# A minibinder for antibiotic biosynthesis monooxygenase, swap by swap

The target is a protein annotated as an antibiotic biosynthesis monooxygenase. The site spans a helical stretch, a neighboring patch of β-sheet and the loop between them.

Target sequence: MAAFVQIIEYRTSKPDEVAALTEEFRKAREAAGDGEAPVRATTGQDRDDPGRFLSIVEFASYEAAMENSNRADTTEFAQKMMALCDGETKFHNLDVTQSMEYTR

Starting binder, a helical protein of 93 residues: MSKKERLEREKEELKEEALEVLERLMELAKEEGDEELYEALARMHRQIKEHPTAFELFYALVYMEKRGVDEELYEAFERVFEAYQEVLEEERR

The two are predicted to dock like this:
């Protein structure tokens, strides 16, 4: 299904604002309906370090992820996101080597 | 040379310029003993070398601003980012 995963690791003291921004971006991208979009995006708060978050963004391919990262609206989103975050945001770019679904 | 081939070459040249600026900033961070800055710049250097995108260039630029790096090098990186954006816009026409 997804062949490429980008994990975006960040810190924020304003998680509700980040969530609102992320939802706004998702709705805008869905309404535009143009180009490649993420297959799925899941965000989690680190239970052992509550200021730390990971957004797991799945793409159909590496090329789809690169196209997404080169879009102007993605850069605009990044600008707003970085204003809500502290320190360095880290990226983990992963070629999917195994994908399993547990259907029950 | 096709439009596609020219634009890919331009992106490669801009990538190399971005990497040069990052290398200079890493040298300064090392001279100042700023290990945290050095390591962050090194990660950005590796990722931009392998996966140059507008998003990653922009993230690096914002981080440089937040850390208050050398102003001339910051502005050089900003010009590379802006040129990269222009290439992407032309690519979409």
């Amino acid at each position: 299904m997804a062949a490429f995963v980008q994990i975006i690791e960040y810190r924020t003291s304003k998680p509700d604002e980040v969530a609102a921004l992320t939802e706004e971006f998702r709705k805008a991208r869905e309404a535009a309906g143009d180009g490649e979009a993420p297959v799925r995006a899941t965000t989690g708060q680190d239970r052992d370090d509550p200021g730390r978050f990971l957004s797991i963004v799945e793409f159909a391919s590496y090329e789809a992820a690169m196209e997404n990262s080169n879009r102007a609206d993605t850069t605009e989103f990044a600008q707003k996101m970085m204003a809500l975050c502290d320190g360095e945001t880290k990226f983990h770019n992963l070629d999917v080597t195994q994908s399993m679904e547990y259907t029950r | 040379m096709s439009k596609k081939e020219r634009l890919e070459r331009e992106k490669e040249e801009l990538k190399e310029e971005a990497l040069e600026v990052l290398e200079r900033l890493m040298e300064l961070a090392k001279e100042e003993g700023d290990e945290e800055l050095y390591e962050a710049l090194a990660r950005m250097h590796r990722q931009i070398k392998e996966h140059p995108t507008a998003f990653e260039l922009f993230y690096a630029l914002v981080y440089m601003e937040k850390r208050g790096v050398d102003e001339e090098l910051y502005e050089a990186f900003e010009r590379v980012f802006e040129a990269y954006q222009e290439v992407l816009e032309e690519e979409r026409r």

The helical side of the site runs from target Y62 to M82. The loop carries target E88 and leads into a strand bearing F91 and N93, with Q6 and I8 on another strand. Every structure and binding outcome here is a computed prediction, and none has been measured. Each variant is built on the working design, the best so far, and is compared with it.

## 1. A54N

Binder A54, at the start of helix 3, rests against target N70 and hydrogen-bonds to it through the backbone. The predicted outcome for A54N is a loss, so alanine stays. The asparagine keeps those contacts and adds a hydrogen bond to target T75, but binder F55 leaves target T74 and binder Y59 leaves target E88. The larger side chain probably shifts how the helix sits.

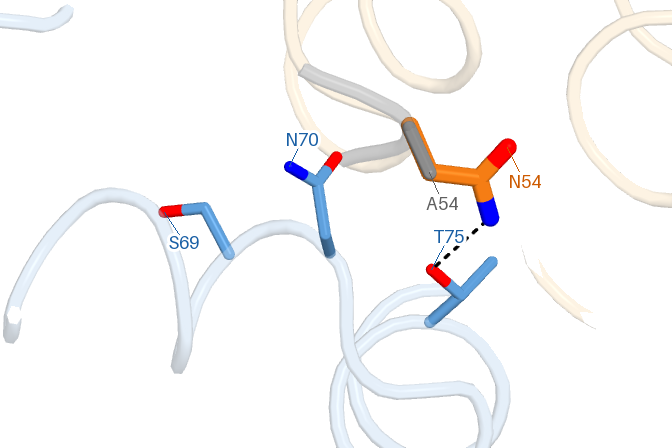
A54N near target S69, N70 and T75, with the old side chain gray, the new one orange and target residues blue. Throughout, dashed lines are the polar contacts of just the one model drawn; the text goes by what most predictions agree on, which may be fewer bonds.

## 2. L28I, F55I, E78K and L88V

Binder L28 and E78 make no lasting contact with the target. Binder F55, in helix 3, lies against target S69, T74, A78 and F91, and binder L88, in helix 4, meets target N70. Together the swaps are neutral for predicted binding and are not kept. Binder I55 no longer reaches target F91, and binder Y59 and R92 lose hydrogen bonds to the target backbone. New packing, including binder M44 against target E88, may compensate.

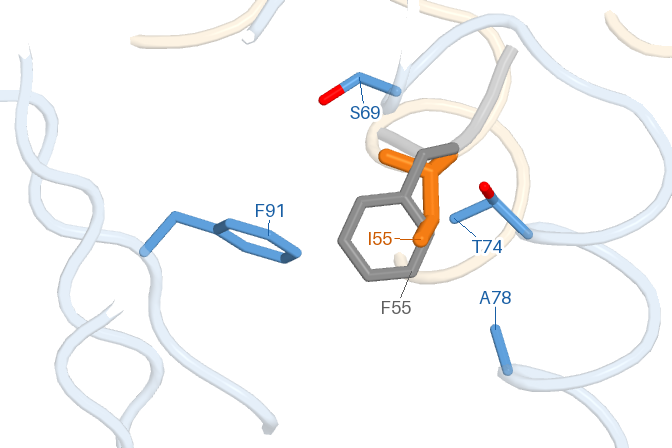
F55I with target S69, T74, A78 and F91.

## 3. A40Y

Binder A40, in helix 2, sits against target E88. For modelled complex formation, the consequence of A40Y is a loss, and the swap is dropped. The tyrosine hydrogen-bonds to the backbone of target T89, but binder R43 gives up its salt bridge to target E88 and turns to target F91 and H92. Binder E36 also comes close to that glutamate. The ring seems to gain its bond at the expense of charge pairing.

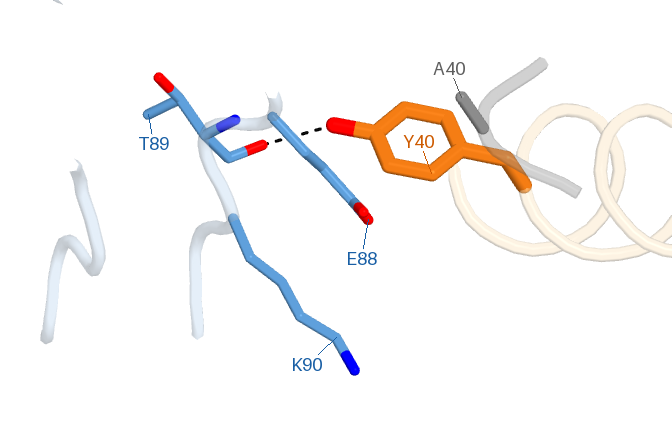
A40Y beside target E88, T89 and K90.

## 4. Q47N

Consider Q47N, which shortens a helix 2 side chain that hydrogen-bonds to the backbone of target F91. Predicted affinity is raised, and N47 enters the working design. The asparagine itself only grazes target F91. Elsewhere, binder M44 meets target E88, binder F55 reaches target I8, and the backbone of binder E50 bonds to target Y62, although binder Y59 loses some hold on the target loop. The shorter residue may let the surrounding surfaces settle closer.

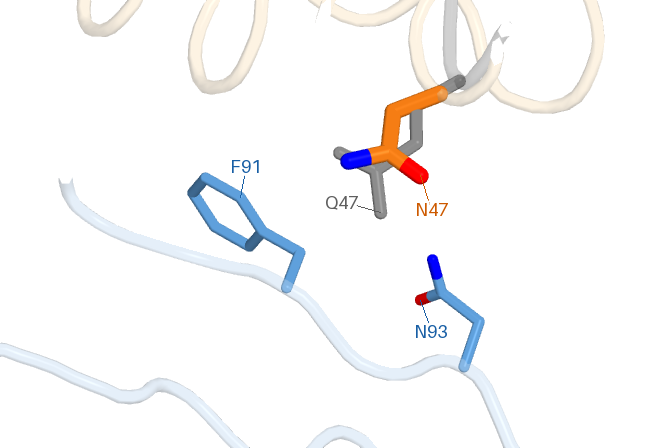
Q47N with target F91 and N93.

## 5. E56R

Binder E56, in helix 3, puts an acidic side chain against target F91. With E56R engineered in, the target is expected to find the binder a tighter partner, and the swap is carried forward. The arginine keeps that contact and hydrogen-bonds to target Q6 and N93. Binder N47 now lies against target F91, and binder H51 bonds to target N93. A long hydrogen-bond donor plausibly suits these amides, and removing the negative charge may also help.

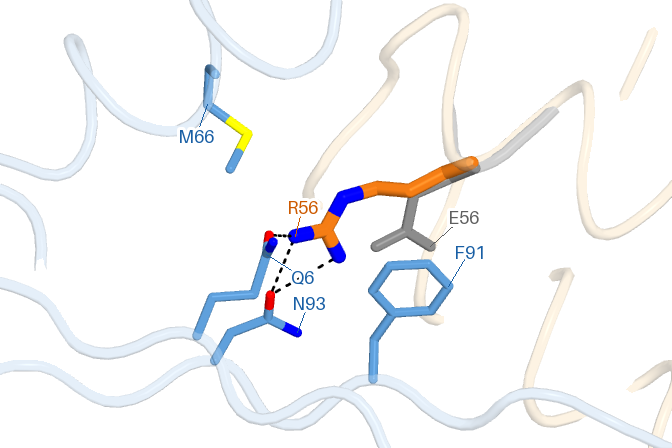
E56R among target Q6, M66, F91 and N93.

## 6. F55Q

Binder F55 touches target I8, S69, T74, A78 and F91, and shares a backbone hydrogen bond with that serine. Against the working design, the computed outcome for F55Q is a wash, and it is not adopted here. Glutamine loses target I8 and A78 but preserves the backbone bond, while both its side chain and binder T53 gain hydrogen bonds to target S69. Polar contacts appear to make up for the lost ring.

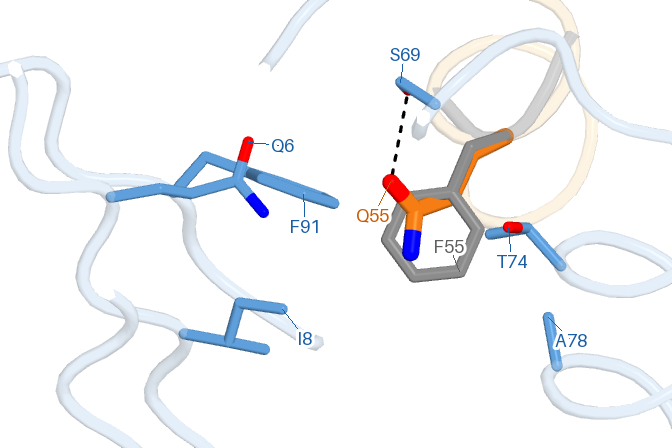
F55Q among target I8, S69, T74, A78 and F91.

## 7. F58T

Binder F58, in helix 3, lies across target T75, A78 and Q79. The F58T swap is neutral for predicted binding, so phenylalanine remains. Threonine touches the same residues, while binder F81 reaches target T75 and binder R43 leans on target K90. This part of the target helix apparently does not need an aromatic partner.

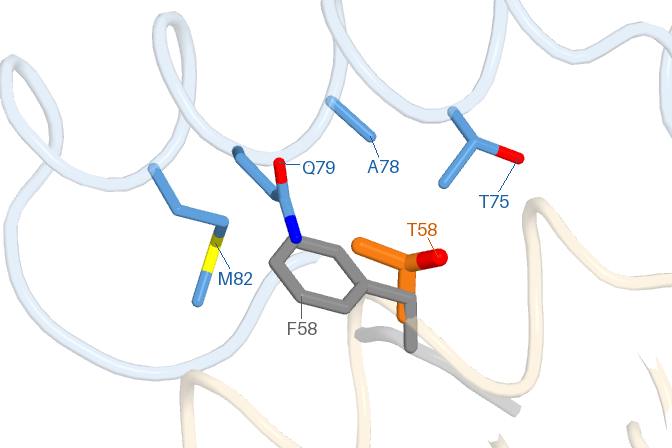
F58T facing target T75, A78, Q79 and M82.

## 8. N47V, T53F, A54S and R56V

Binder N47 and R56 both touch target F91 and bond to target N93, with the arginine also bonding to target Q6. Binder T53, in the loop before helix 3, touches target M66, S69 and N70, and the backbone of binder A54 bonds to target N70. The modelled consequence of the set is a loss, and it is discarded.

Binder F53 spreads onto target F4, Y62 and A65, and binder S54 adds a backbone bond to target S69. The valines, however, cannot supply the hydrogen bonds to target Q6 and N93. That is a likely cost, though no single swap can be blamed.

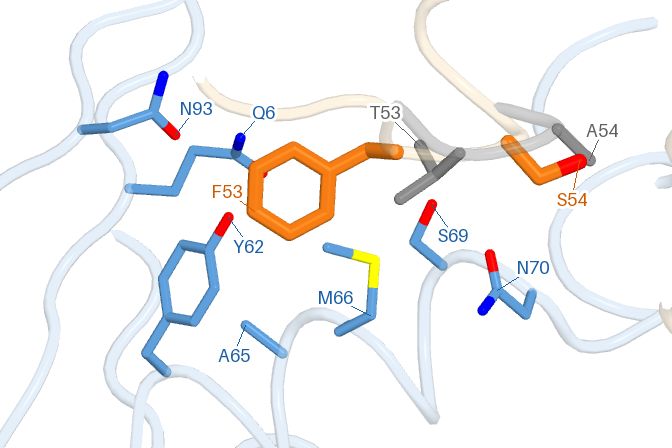
T53F and A54S near target Y62, A65, M66, S69 and N70.

## 9. F58A

Consider F58A, which removes the binder ring covering target T75, A78 and Q79. Predicted affinity is neither raised nor lowered, and the working design stands. Alanine retains only target Q79, but binder A54 and F81 now touch target T75, and binder V62 reaches target Q79. As with threonine, neighbors seem able to cover for the missing ring.

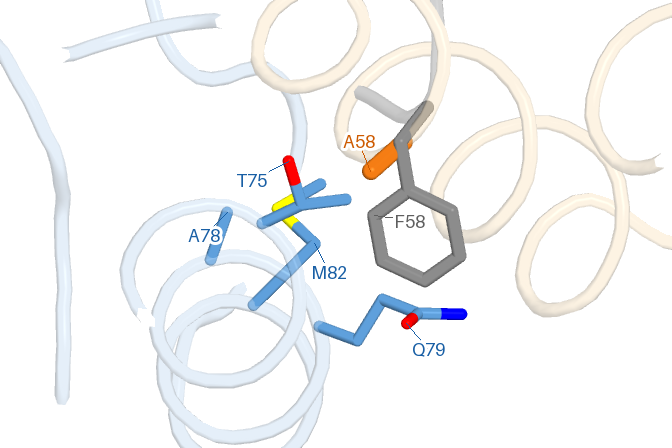
F58A facing target T75, A78, Q79 and M82.

## 10. L88V

Binder L88 rests against target N70. With L88V alone, the target is expected to find an unchanged partner, so leucine stays. Valine still touches target N70, while binder R92 loses its bond to that residue's backbone and sits near the like charge of target R71. A smaller nonpolar side chain seems sufficient here.

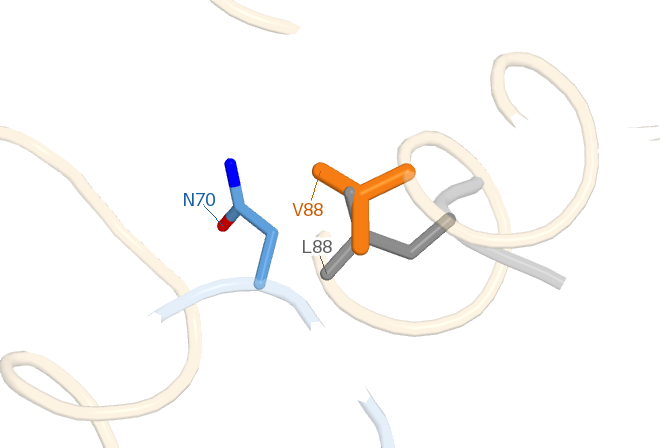
L88V beside target N70.

## 11. R92A

Binder R92, near the end of helix 4, hydrogen-bonds to the backbone of target N70. The predicted binding outcome for R92A is a wash, and the swap is not kept. Alanine makes no persistent contact, and the rest of the interface is undisturbed. A bond from a flexible side chain at the end of the chain is probably worth little.

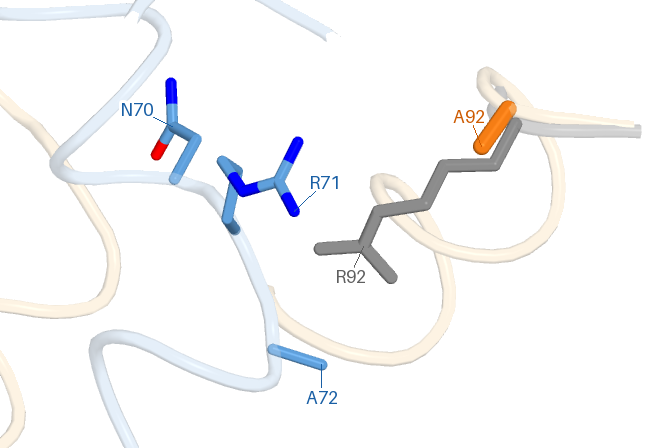
R92A near target N70, R71 and A72.

## 12. L28Q, E50H, F55Q and Y84F

Binder L28, in helix 1, has no stable target contact, and binder Y84, in helix 4, only brushes target N70. Binder E50 bonds through its backbone to target Y62, and binder F55 sits among target I8, S69, T74, A78 and F91. The combined change helps predicted binding, and all four swaps join the working design.

Binder Q55 and T53 gain hydrogen bonds to target S69, while the other swapped positions show no change in contacts. F55Q alone made the same bonds and was neutral, so the gain presumably involves at least one of the other swaps. The contacts do not explain it.

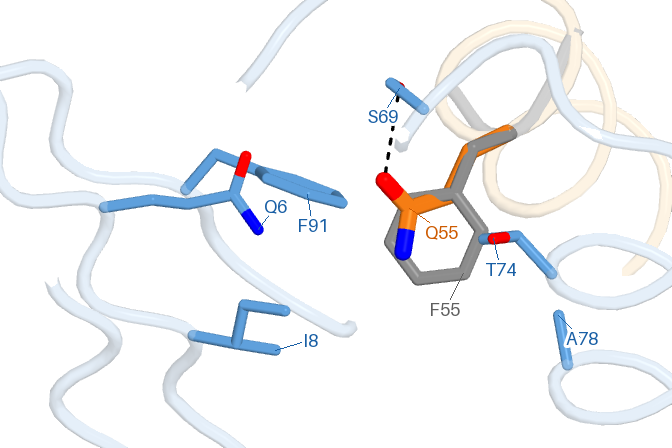
F55Q in this variant, with target Q6, I8, S69, T74, A78 and F91.

## 13. L88E

Binder L88 offers target N70 a nonpolar surface, and L88E puts a carboxylate there. The computed consequence is a large loss, so leucine is retained. The glutamate still touches target N70, but the backbone bonds from binder A54 to target N70 and from binder Q55 to target S69 disappear, and binder T53 leaves target M66. Since valine was tolerated, the likely trouble is a poorly solvated charge that unsettles the start of helix 3.

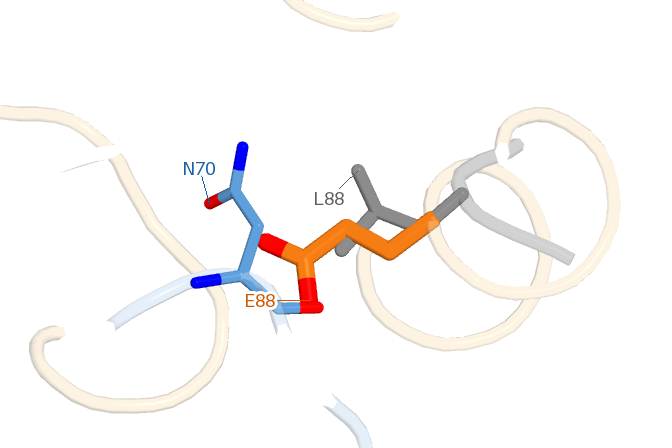
Binder L88E beside target N70.

## 14. Y63W

Consider Y63W, at a helix 3 position that lies against target G87 and E88. Modelled affinity is about the same, and tyrosine stays. Tryptophan holds on to target E88 and loses G87. The bigger ring finds no new partner on this loop, which may be why it adds nothing.

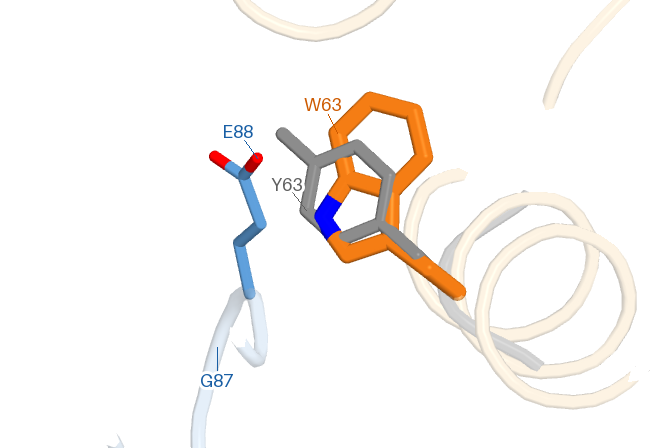
Y63W against target G87 and E88.

## 15. R43P, M44F, A54G and L88M

Binder R43 forms a salt bridge with target E88, which binder M44 also touches. Binder A54 and L88 both meet target N70. With these swaps built in, the target is predicted to find a far looser partner, and none is kept.

Binder G54 and M88 preserve their contacts, but binder P43 loses the salt bridge and binder F44 only skims target T89. Proline within helix 2 and glycine at the start of helix 3 could also destabilize the fold. The individual contributions cannot be separated.

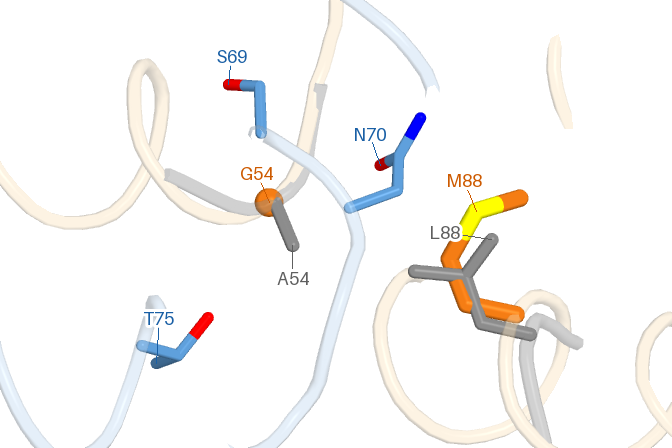
A54G and L88M near target S69, N70 and T75.

## 16. R43K, Q55M, R56Q and F58Y

Binder R43 pairs with target E88, and binder F58 covers target T75, A78 and Q79. Binder Q55 hydrogen-bonds to target S69, and binder R56 to target Q6 and N93. The predicted outcome for the set is a large loss, leaving the working design as it was.

Lysine keeps the salt bridge and tyrosine keeps the packing. Binder M55 loses the side-chain bond to target S69, binder Q56 bonds to neither target Q6 nor N93, and binder N47 lets go of target F91 and N93. Nonpolar residues have been tolerated at binder position 55, so the weakened network on the sheet is the more plausible cause, though this variant does not isolate it.

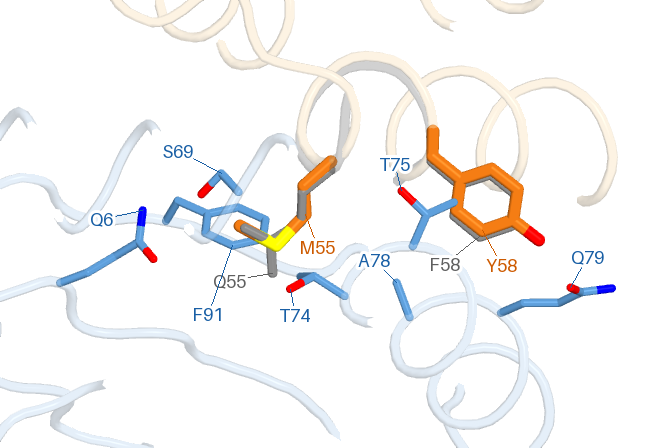
Q55M and F58Y with target S69, T74, T75, A78, Q79 and F91.

## 17. R56H

Binder R56 lies over target F91 and bonds to target Q6 and N93. The R56H swap is neutral for computed binding, and arginine stays. Histidine keeps target Q6 and F91, gives up N93 and picks up M66, while binder N47 slips off target F91. Arginine itself thus seems dispensable, and the bond to target Q6, absent with glutamate, valine and glutamine, may be what matters.

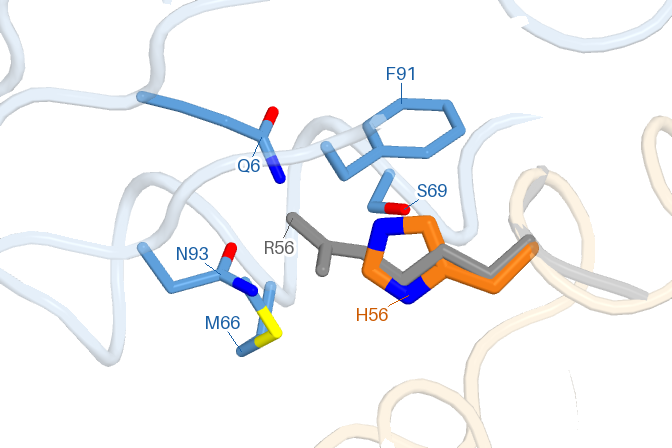
R56H among target Q6, M66, S69, F91 and N93.

## 18. A40S, H51D, Y63T and L88V

Binder H51, in the loop after helix 2, touches and hydrogen-bonds to target Y62 and N93. Binder A40 just brushes target E88, binder Y63 covers target G87 and E88, and binder L88 meets target N70. The consequence for modelled complex formation is a large loss, and the set is dropped.

Binder S40 gains a bond to target E88 and binder D51 keeps the histidine's hydrogen-bond partners, but binder T63 hardly reaches the target. Binder N47 loses target F91 and N93, and binder H50 loses target Y62. L88V was neutral earlier, which suggests the other swaps are responsible, perhaps through the new charge at 51 or the missing ring at 63.

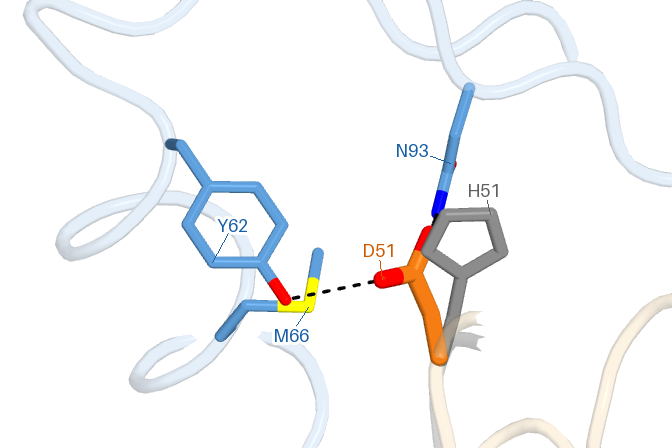
H51D with target Y62, M66 and N93.

## The final design and what the target wants

The best design is variant 12, which carries L28Q, Q47N, E50H, F55Q, E56R and Y84F. It is predicted to bind far better than the starting design, and its interface is modelled with confidence.

Final sequence: MSKKERLEREKEELKEEALEVLERLMEQAKEEGDEELYEALARMHRNIKHHPTAQRLFYALVYMEKRGVDEELYEAFERVFEAFQEVLEEERR

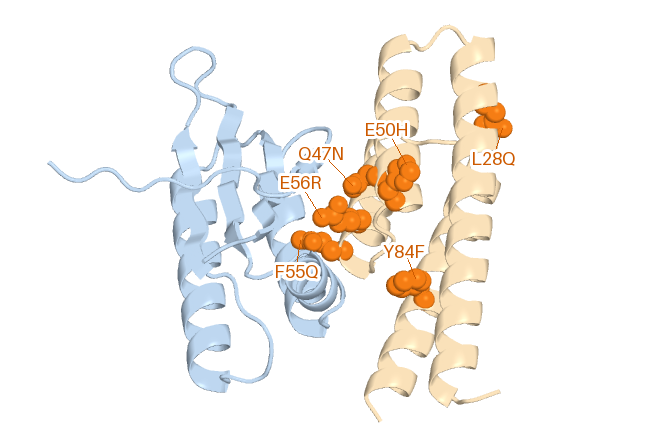
The whole final complex, with the target pale blue, the binder pale orange and side chains that differ from the start as orange spheres.

The predictions favor polar side chains facing target Q6, F91 and N93. The clearest preferences are asparagine over glutamine at binder position 47, and arginine or histidine at 56, able to bond to target Q6. Binder H51 links this patch to target Y62.

On the helical side, they favor keeping the backbone of binder positions 54 and 55 bonded to target N70 and S69. That goes with a small alanine at 54 and a nonpolar leucine or valine at 88, while 55 accepts phenylalanine or glutamine. Toward the target loop, the best design keeps binder R43 paired with target E88 and an aromatic ring at binder position 63. Binder Y59, V62 and K66 also engage target M82 and its surroundings, but were never swapped. Binder positions 58 and 92 each tolerate alanine.

The predictions argue against a negative charge at binder position 88 above all, and against tyrosine at 40 or asparagine at 54, even though each adds a hydrogen bond. Proline in helix 2, aspartate at 51, a small residue at 63 and losing the bond to target Q6 also look risky, although that evidence comes mainly from swaps made together.